# Mutating an antibody Fv against a PemK/MazF family toxin

Target, a type II toxin-antitoxin system PemK/MazF family toxin from Alcaligenaceae: MSGRGSLVTVAFQGDLGKPRPALIIQSDLLAEMQSVIVCPITSDIRDTAFRVTIEPNPANGLQSLSQVMVDKIATLSRSKIGKTIGQLDSERMRAVERTLLWVVGIA

Starting Fv, with heavy (HC) and light (LC) variable domains: VH: EVQLVQSGAEVKKPGSSVKVSCKASGYTFTTSFIHWVRQAPGQGLEWIGEILAEISGAKYNQKFKDRATLTVDKSTSTAYMELSSLRSEDTAVYYCARSYLSEPYAKFDVWGQGTLVTVSS VL: DIQMTQSPSSVSASVGDRVTITCKASQSISDYLAWYQQKPGKSPKLLIYKANTLQSGVPSRFSDSGSGTDFTLTISSLQPEDFATYFCQQDLLVPFTFGGGTKVEIK

Computed backbone of the complex, before any changes:
């Protein structure tokens, strides 16, 4: 269940840091790779074009209003991935995808 | 209420430039795109370009890339479109419209009232 | 660039008539299609986005069908306020492009 569109817990700053939610954006075709591409998720809401706001719901497993930080996309070892929290709906995924293409200079 | 209010009509000679303004109010300007679209008499709508206000990042329709300049002034929530080397075929109503990058679709939900630019020799 | 071909260029119709307007994209645009209404001397007004979703405040007599390359705007029972020009627009790729317009006139 930890494929593209899954929300997972991630250890970004080593074992002493708090686990944080992140969105898996990596293609499912790369599922056997030792690394995973994620966008961090924060509840520290800011007005910026480079974040996608997600309202919490039972499907996504978030506890509060959150933002996907698309401009902070990162590659992590799979060993940094903890539990699966939920899934992001297709509309919010499209918004992340559009934002990502702009951030990386394609769109 | 959300509004885009544009500057008034202009009459220009061929070879000159025009700068049209679009003042936004009623929403957070910096997180939006402002698009510029023109409509020549007897023709449809033509997208000129877009600017993301937060970073002043602009993209242009290739047709206009050498002549159009999009800018913003964040302190006044105002976008500008400058078109240089004007020709008679640039006679049109010029519109600004907004969209958001973080929405799944780049729909233009709010438009300015339009600015008639007439280029006559 | 994605070309948007709209037909017919004009329609003469009476109040109460069913009016259909077609829009064809030169390549698949999935559901990245919007419809706008424009009255003389006024700016365009968004009617439909996502190919089939009515913008807030738009009457239910407006509908769209289609996906991919072929789309149809339908006005099920034409009202006096519906005499206007209608444009389709693709919002998948820059430059965003519009159909040539369909003028709906009173018969």

Numbering is sequential along each chain, and residues without an HC or LC label belong to the target. All structures and binding effects are computed, and none has been tested experimentally.

The site combines a loop, D47 to F50, with a helical surface running from E91 to W102. HC T31 and HC E54 meet the loop, while HC F33, HC L52, HC I55 and HC L101 cluster around the aromatic pair F50 and W102. HC P104, HC Y105 and LC D31 engage R94, and HC K59 reaches the terminal A107.

## Round 1: HC T31D, HC K59A, HC S102G

Consider HC T31D, HC K59A and HC S102G together. They are predicted to hurt binding badly.

Originally, HC T31 rests against D47 and T48, HC K59 hydrogen-bonds to the A107 backbone, and HC S102 grazes residues including R51 and V52. The variant cannot be placed reliably, and this round alone cannot apportion blame.

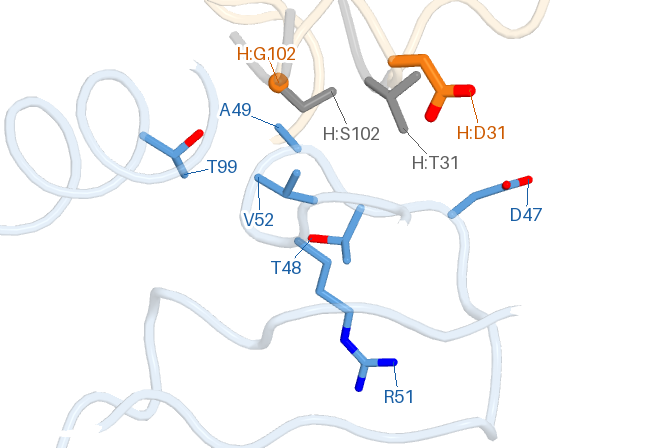
HC T31D and HC S102G are overlaid on the earlier pose near D47, T48, R51 and V52, with old side chains gray, new ones orange and target residues blue. Throughout, dashed lines are the polar contacts of just the one model drawn; only those that persist from model to model count as bonds in the text.

## Round 2: HC T31N

Set against the current lead, still the starting design, HC T31N is inferior in predicted binding.

Asparagine replaces a compact, partly nonpolar side chain in CDR-H1 with a polar amide. It may fit less well against D47 and T48, though the modeled complex is too uncertain to tell.

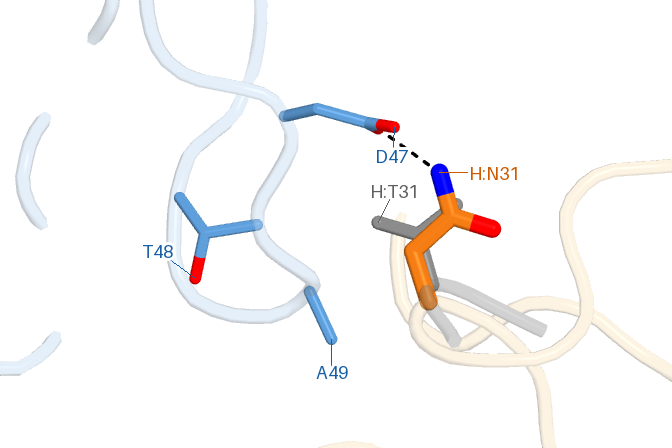
HC T31N is shown with D47, T48 and A49.

## Round 3: HC L52F

Should HC L52F be adopted, the target is expected to be held far more weakly.

This CDR-H2 leucine nestles against A49, F50 and W102. Phenylalanine is also hydrophobic, but its rigid ring may be too large for the space. No dependable binding geometry emerges.

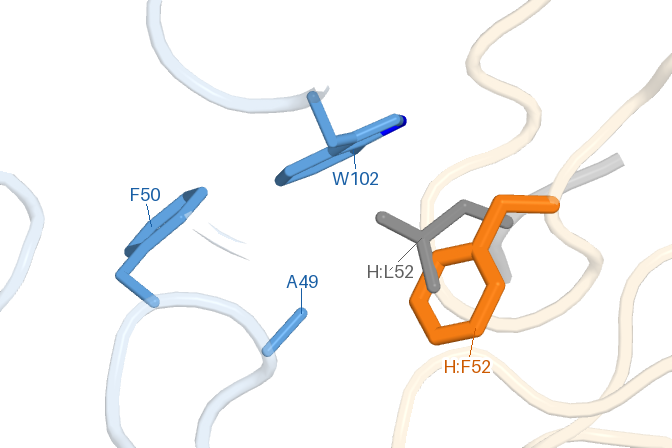
HC L52F appears beside A49, F50 and W102.

## Round 4: HC L101I

Introduce HC L101I and the prediction is a decline in binding.

This CDR-H3 leucine contacts F50, T99 and W102, while the isoleucine's contacts are unresolved. The two residues share a size but branch at different carbons, so shape probably matters here.

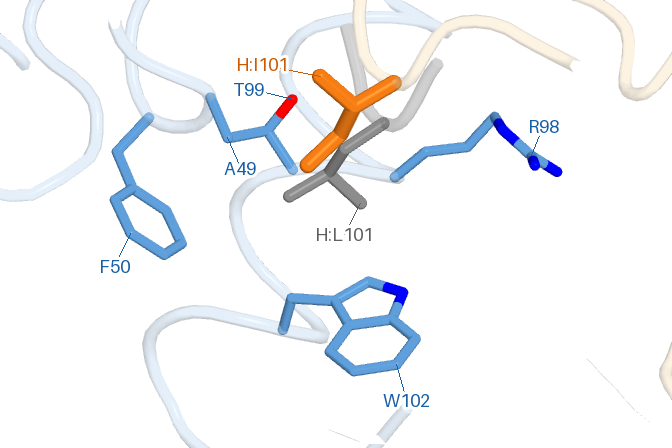
HC L101I is shown among F50, R98, T99 and W102.

## Round 5: HC T31D

With HC T31D alone engineered in, the Fv is predicted to be a much looser partner.

Threonine's contact with D47 suggests why: aspartate would put two negative charges together. That remains an inference without a trustworthy structure, but it fits the milder penalty for neutral asparagine.

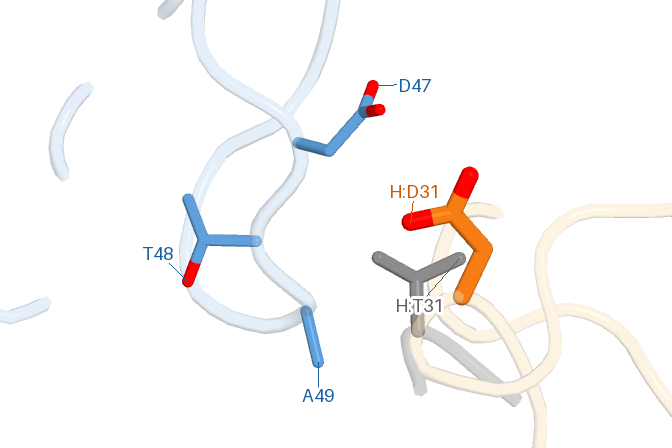
HC T31D is overlaid on the earlier pose beside D47, T48 and A49.

## Round 6: HC E54M

Consider HC E54M. It sharply reduces predicted binding.

The CDR-H2 glutamate hydrogen-bonds to T48 and the A49 backbone while lying against T48 and F50. Methionine has similar reach but no carboxylate to accept those bonds, which may explain why the variant finds no clear placement.

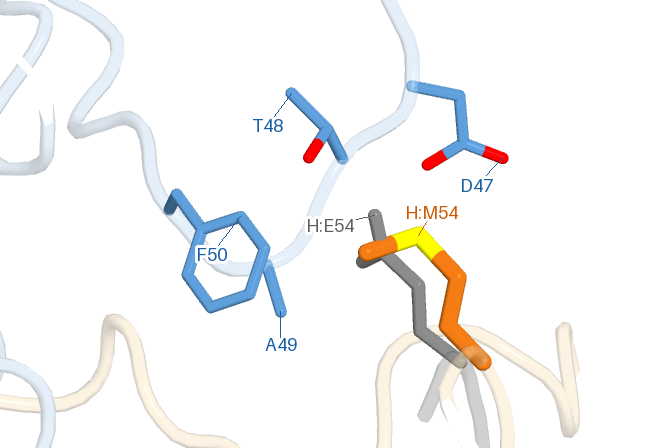
HC E54M is shown with the loop from D47 to F50.

## Round 7: HC P104W

Compared with the current lead, HC P104W is computed to bind far less well.

The proline sits against E91 and R94 and restricts the CDR-H3 backbone. Tryptophan removes that restraint and adds bulk. Either could matter, and the variant's contacts are uncertain.

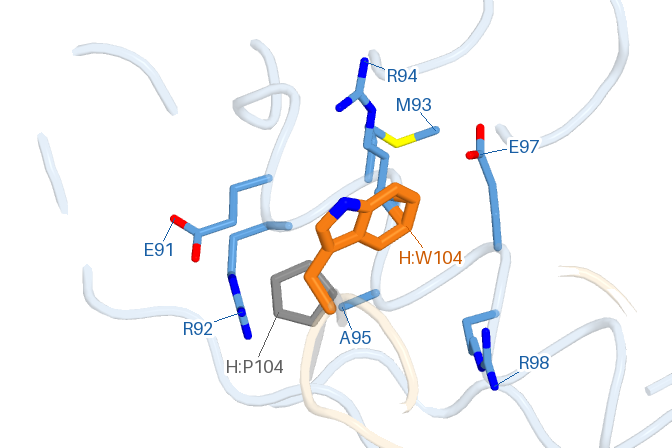
HC P104W appears near E91, R94, A95 and R98.

## Round 8: LC P95V

Should LC P95V be adopted, the target is expected to be held more tightly.

Neither residue makes a lasting target contact from this CDR-L3 position. However, the backbones of HC Y100 and HC L101 gain hydrogen bonds to R98, and HC S102 gains one to the R51 backbone. Valine may act indirectly, letting CDR-H3 settle better. This variant becomes the current lead.

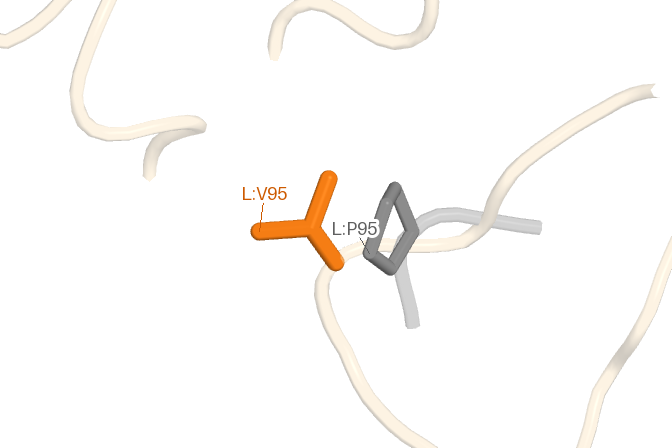
LC P95V is shown with no target residue close enough to draw.

## Round 9: HC T28N

Introduce HC T28N and predicted binding hardly shifts.

Threonine only brushes D47, whereas asparagine hydrogen-bonds to it. The bond may merely repay the cost of displacing water. The current lead keeps threonine.

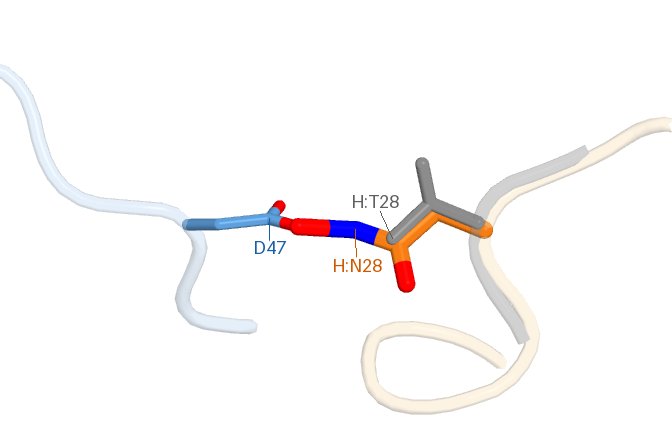
HC T28N is shown beside D47.

## Round 10: HC T28F

If HC T28F is built in, the target is predicted to find the Fv a far looser partner.

A large nonpolar ring probably suits the neighborhood of charged D47 less well than threonine or asparagine does. The model gives no reliable arrangement to confirm this.

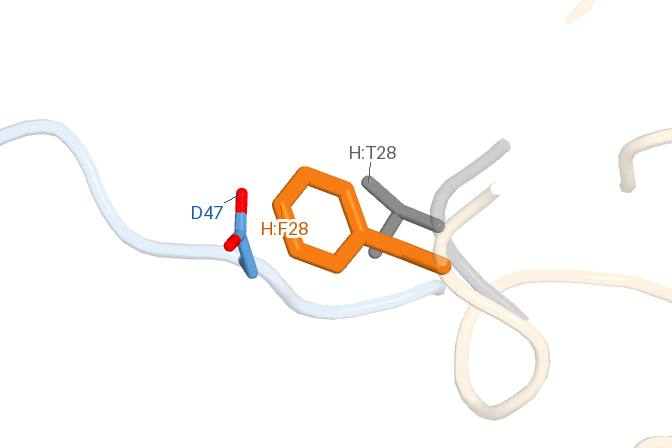
HC T28F is shown beside D47.

## Round 11: HC F33H

Take HC F33H. It weakens modeled binding.

Both rings lie against W102, and histidine even adds a hydrogen bond to it. Phenylalanine's larger, nonpolar face is apparently worth more than that bond, so it stays.

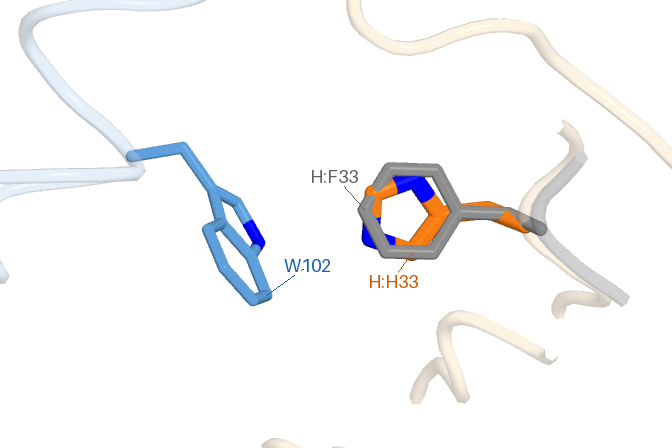
HC F33H appears with W102.

## Round 12: HC E54V

Set against the current lead, HC E54V is far inferior in predicted binding.

Valine's side chain cannot reproduce the hydrogen bonds to T48 and A49, and the complex is poorly defined. With long and short hydrophobic replacements both costly, glutamate's polar tip looks important.

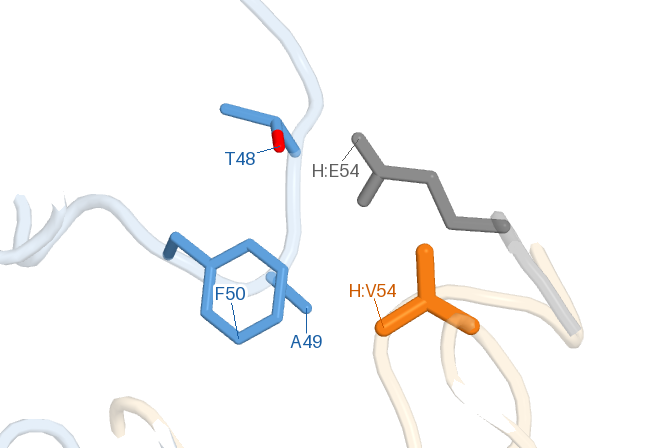
HC E54V is shown with T48, A49 and F50.

## Round 13: LC L93F

Should LC L93F be adopted, the target is expected to be held about as tightly.

Neither side chain engages the target consistently, so the ring seems to have little to contribute. The mutation is not kept.

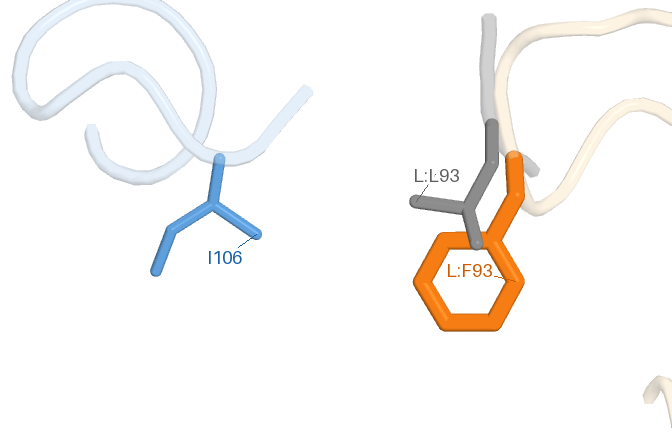
LC L93F is shown with I106.

## Round 14: HC S102N

Introduce HC S102N and computed binding improves.

Serine hydrogen-bonds to the R51 backbone and leans on V52. Asparagine keeps that bond, adds another to the T48 backbone and rests against A49, which HC L101 stops contacting. The longer amide plausibly helps by bridging two backbone sites. It joins LC P95V in the current lead.

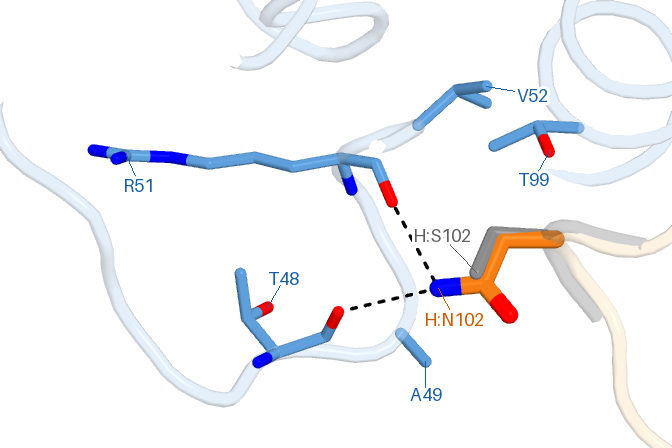
HC S102N appears among T48, A49, R51 and V52.

## Round 15: HC I55Y, HC K59Y, LC D31E

With HC I55Y, HC K59Y and LC D31E engineered in, the Fv is predicted to be a much looser partner.

HC Y55 retains F50 and HC Y59 retains A107, but both lose W102, and the lysine's hydrogen bond to A107 disappears. LC E31 loses the R94 salt bridge despite keeping the charge. HC P104 also parts from A95, and HC Y105 from R94. A new bond from the LC L92 backbone to R94 evidently cannot compensate. No single mutation can be blamed, and none is kept.

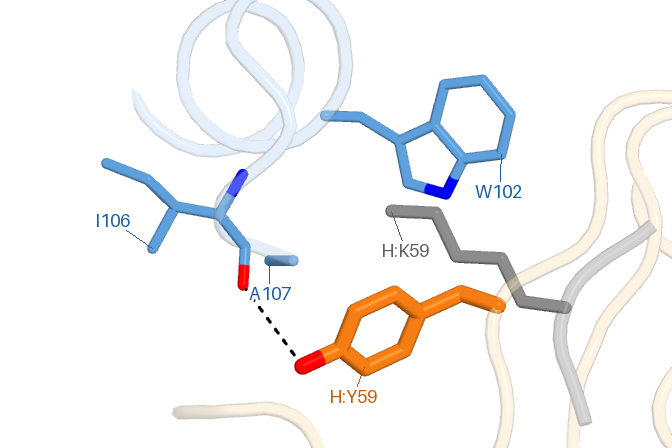
HC K59Y is shown with W102, I106 and A107.

## Round 16: HC T28N, HC T31P, LC V94L

Consider HC T28N, HC T31P and LC V94L together. They help predicted binding.

HC N28 again hydrogen-bonds to D47, and HC P31 preserves threonine's contacts with D47 and T48. The longer LC L94 keeps valine's contact with A107 and also reaches W102. Meanwhile, HC Y100 loses its backbone bond to R98. HC T28N was neutral alone in an earlier lead, but the contributions here cannot be separated. All three enter the current lead.

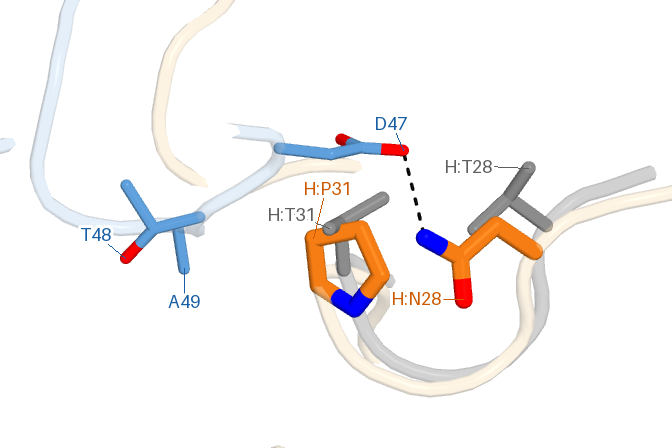
HC T31P and HC T28N appear beside D47, T48 and A49.

## Round 17: HC Y100H, HC N102D, LC Y32R

Compared with the current lead, the variant with HC Y100H, HC N102D and LC Y32R is computed to bind far less well.

Beforehand, HC Y100 skims R98, LC Y32 skims R94, and HC N102 bonds to the T48 and R51 backbones. Aspartate lacks the amide's hydrogen-bond donor, and arginine could repel R94. With simultaneous changes and no settled structure, both explanations are tentative. The set is dropped.

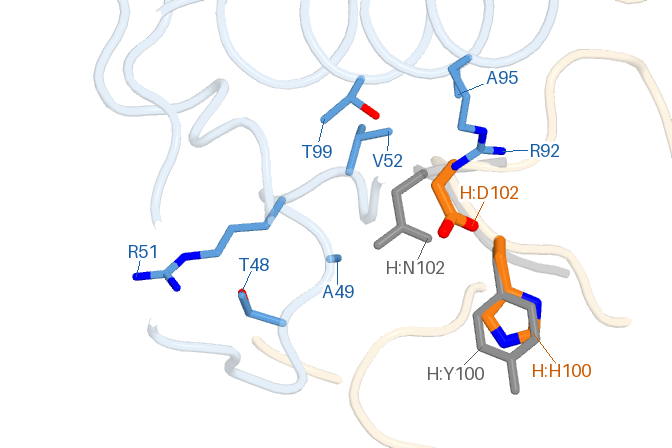
HC N102D and HC Y100H are shown with T48, R51, R92 and T99.

## Round 18: HC P104W

Should HC P104W be adopted in the current lead, the target is expected to be held far more weakly, as in round 7.

Tryptophan keeps proline's contacts with E91, R94 and A95. However, the HC L101 backbone bond to R98 and the HC E103 salt bridge with R92 are lost. R98 gains a contact with LC Y32 and a salt bridge with LC D91. This suggests that tryptophan unsettles CDR-H3 by more than the LC can offset, and proline stays.

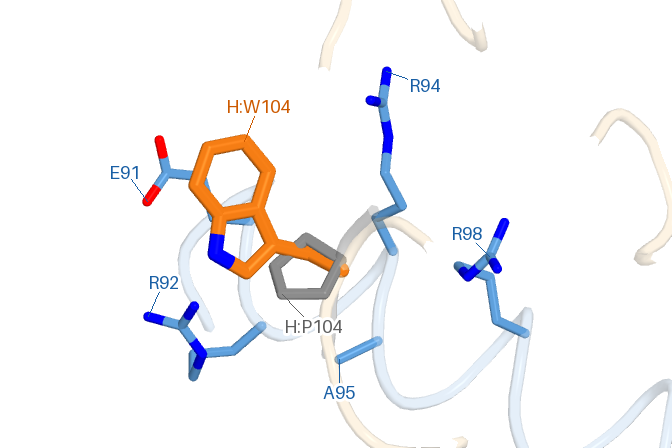
HC P104W appears among E91, R92, R94, A95 and R98.

## The final design

The best design comes from round 16 and carries HC T28N, HC T31P, HC S102N, LC V94L and LC P95V. Its interface is modeled with confidence, and its predicted binding is far better than that of the starting Fv.

Final sequence: VH: EVQLVQSGAEVKKPGSSVKVSCKASGYNFTPSFIHWVRQAPGQGLEWIGEILAEISGAKYNQKFKDRATLTVDKSTSTAYMELSSLRSEDTAVYYCARSYLNEPYAKFDVWGQGTLVTVSS VL: DIQMTQSPSSVSASVGDRVTITCKASQSISDYLAWYQQKPGKSPKLLIYKANTLQSGVPSRFSDSGSGTDFTLTISSLQPEDFATYFCQQDLLLVFTFGGGTKVEIK

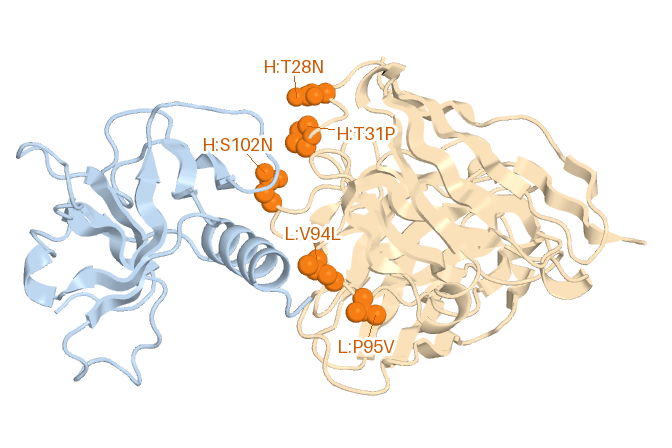
The final complex shows the target in pale blue and the binder in pale orange, with side chains that differ from the start as orange spheres.

## What this target wants

Around F50 and W102, the predictions favor closely fitted hydrophobic side chains: HC F33, HC L52 and HC L101 each outperform a fairly conservative replacement. HC I55 and LC L94 extend this patch, with HC K59 holding A107, though these positions were only changed in combinations.

Along D47 to R51, they favor hydrogen bonds that reach the target backbone, from glutamate at HC 54 and asparagine at HC 102. Compact, uncharged threonine or proline suits HC 31, and a small polar residue suits HC 28.

On the helix, they favor proline at HC 104, with CDR-H3 backbone bonds to R98 that valine at LC 95 appears to support indirectly. The final model also pairs HC E103 with R92, LC D31 with R94 and LC K50 with E91.

The predictions argue against negative charge or a bulky ring beside D47, hydrophobic replacements for HC E54, and large aromatics at HC 52 or HC 104.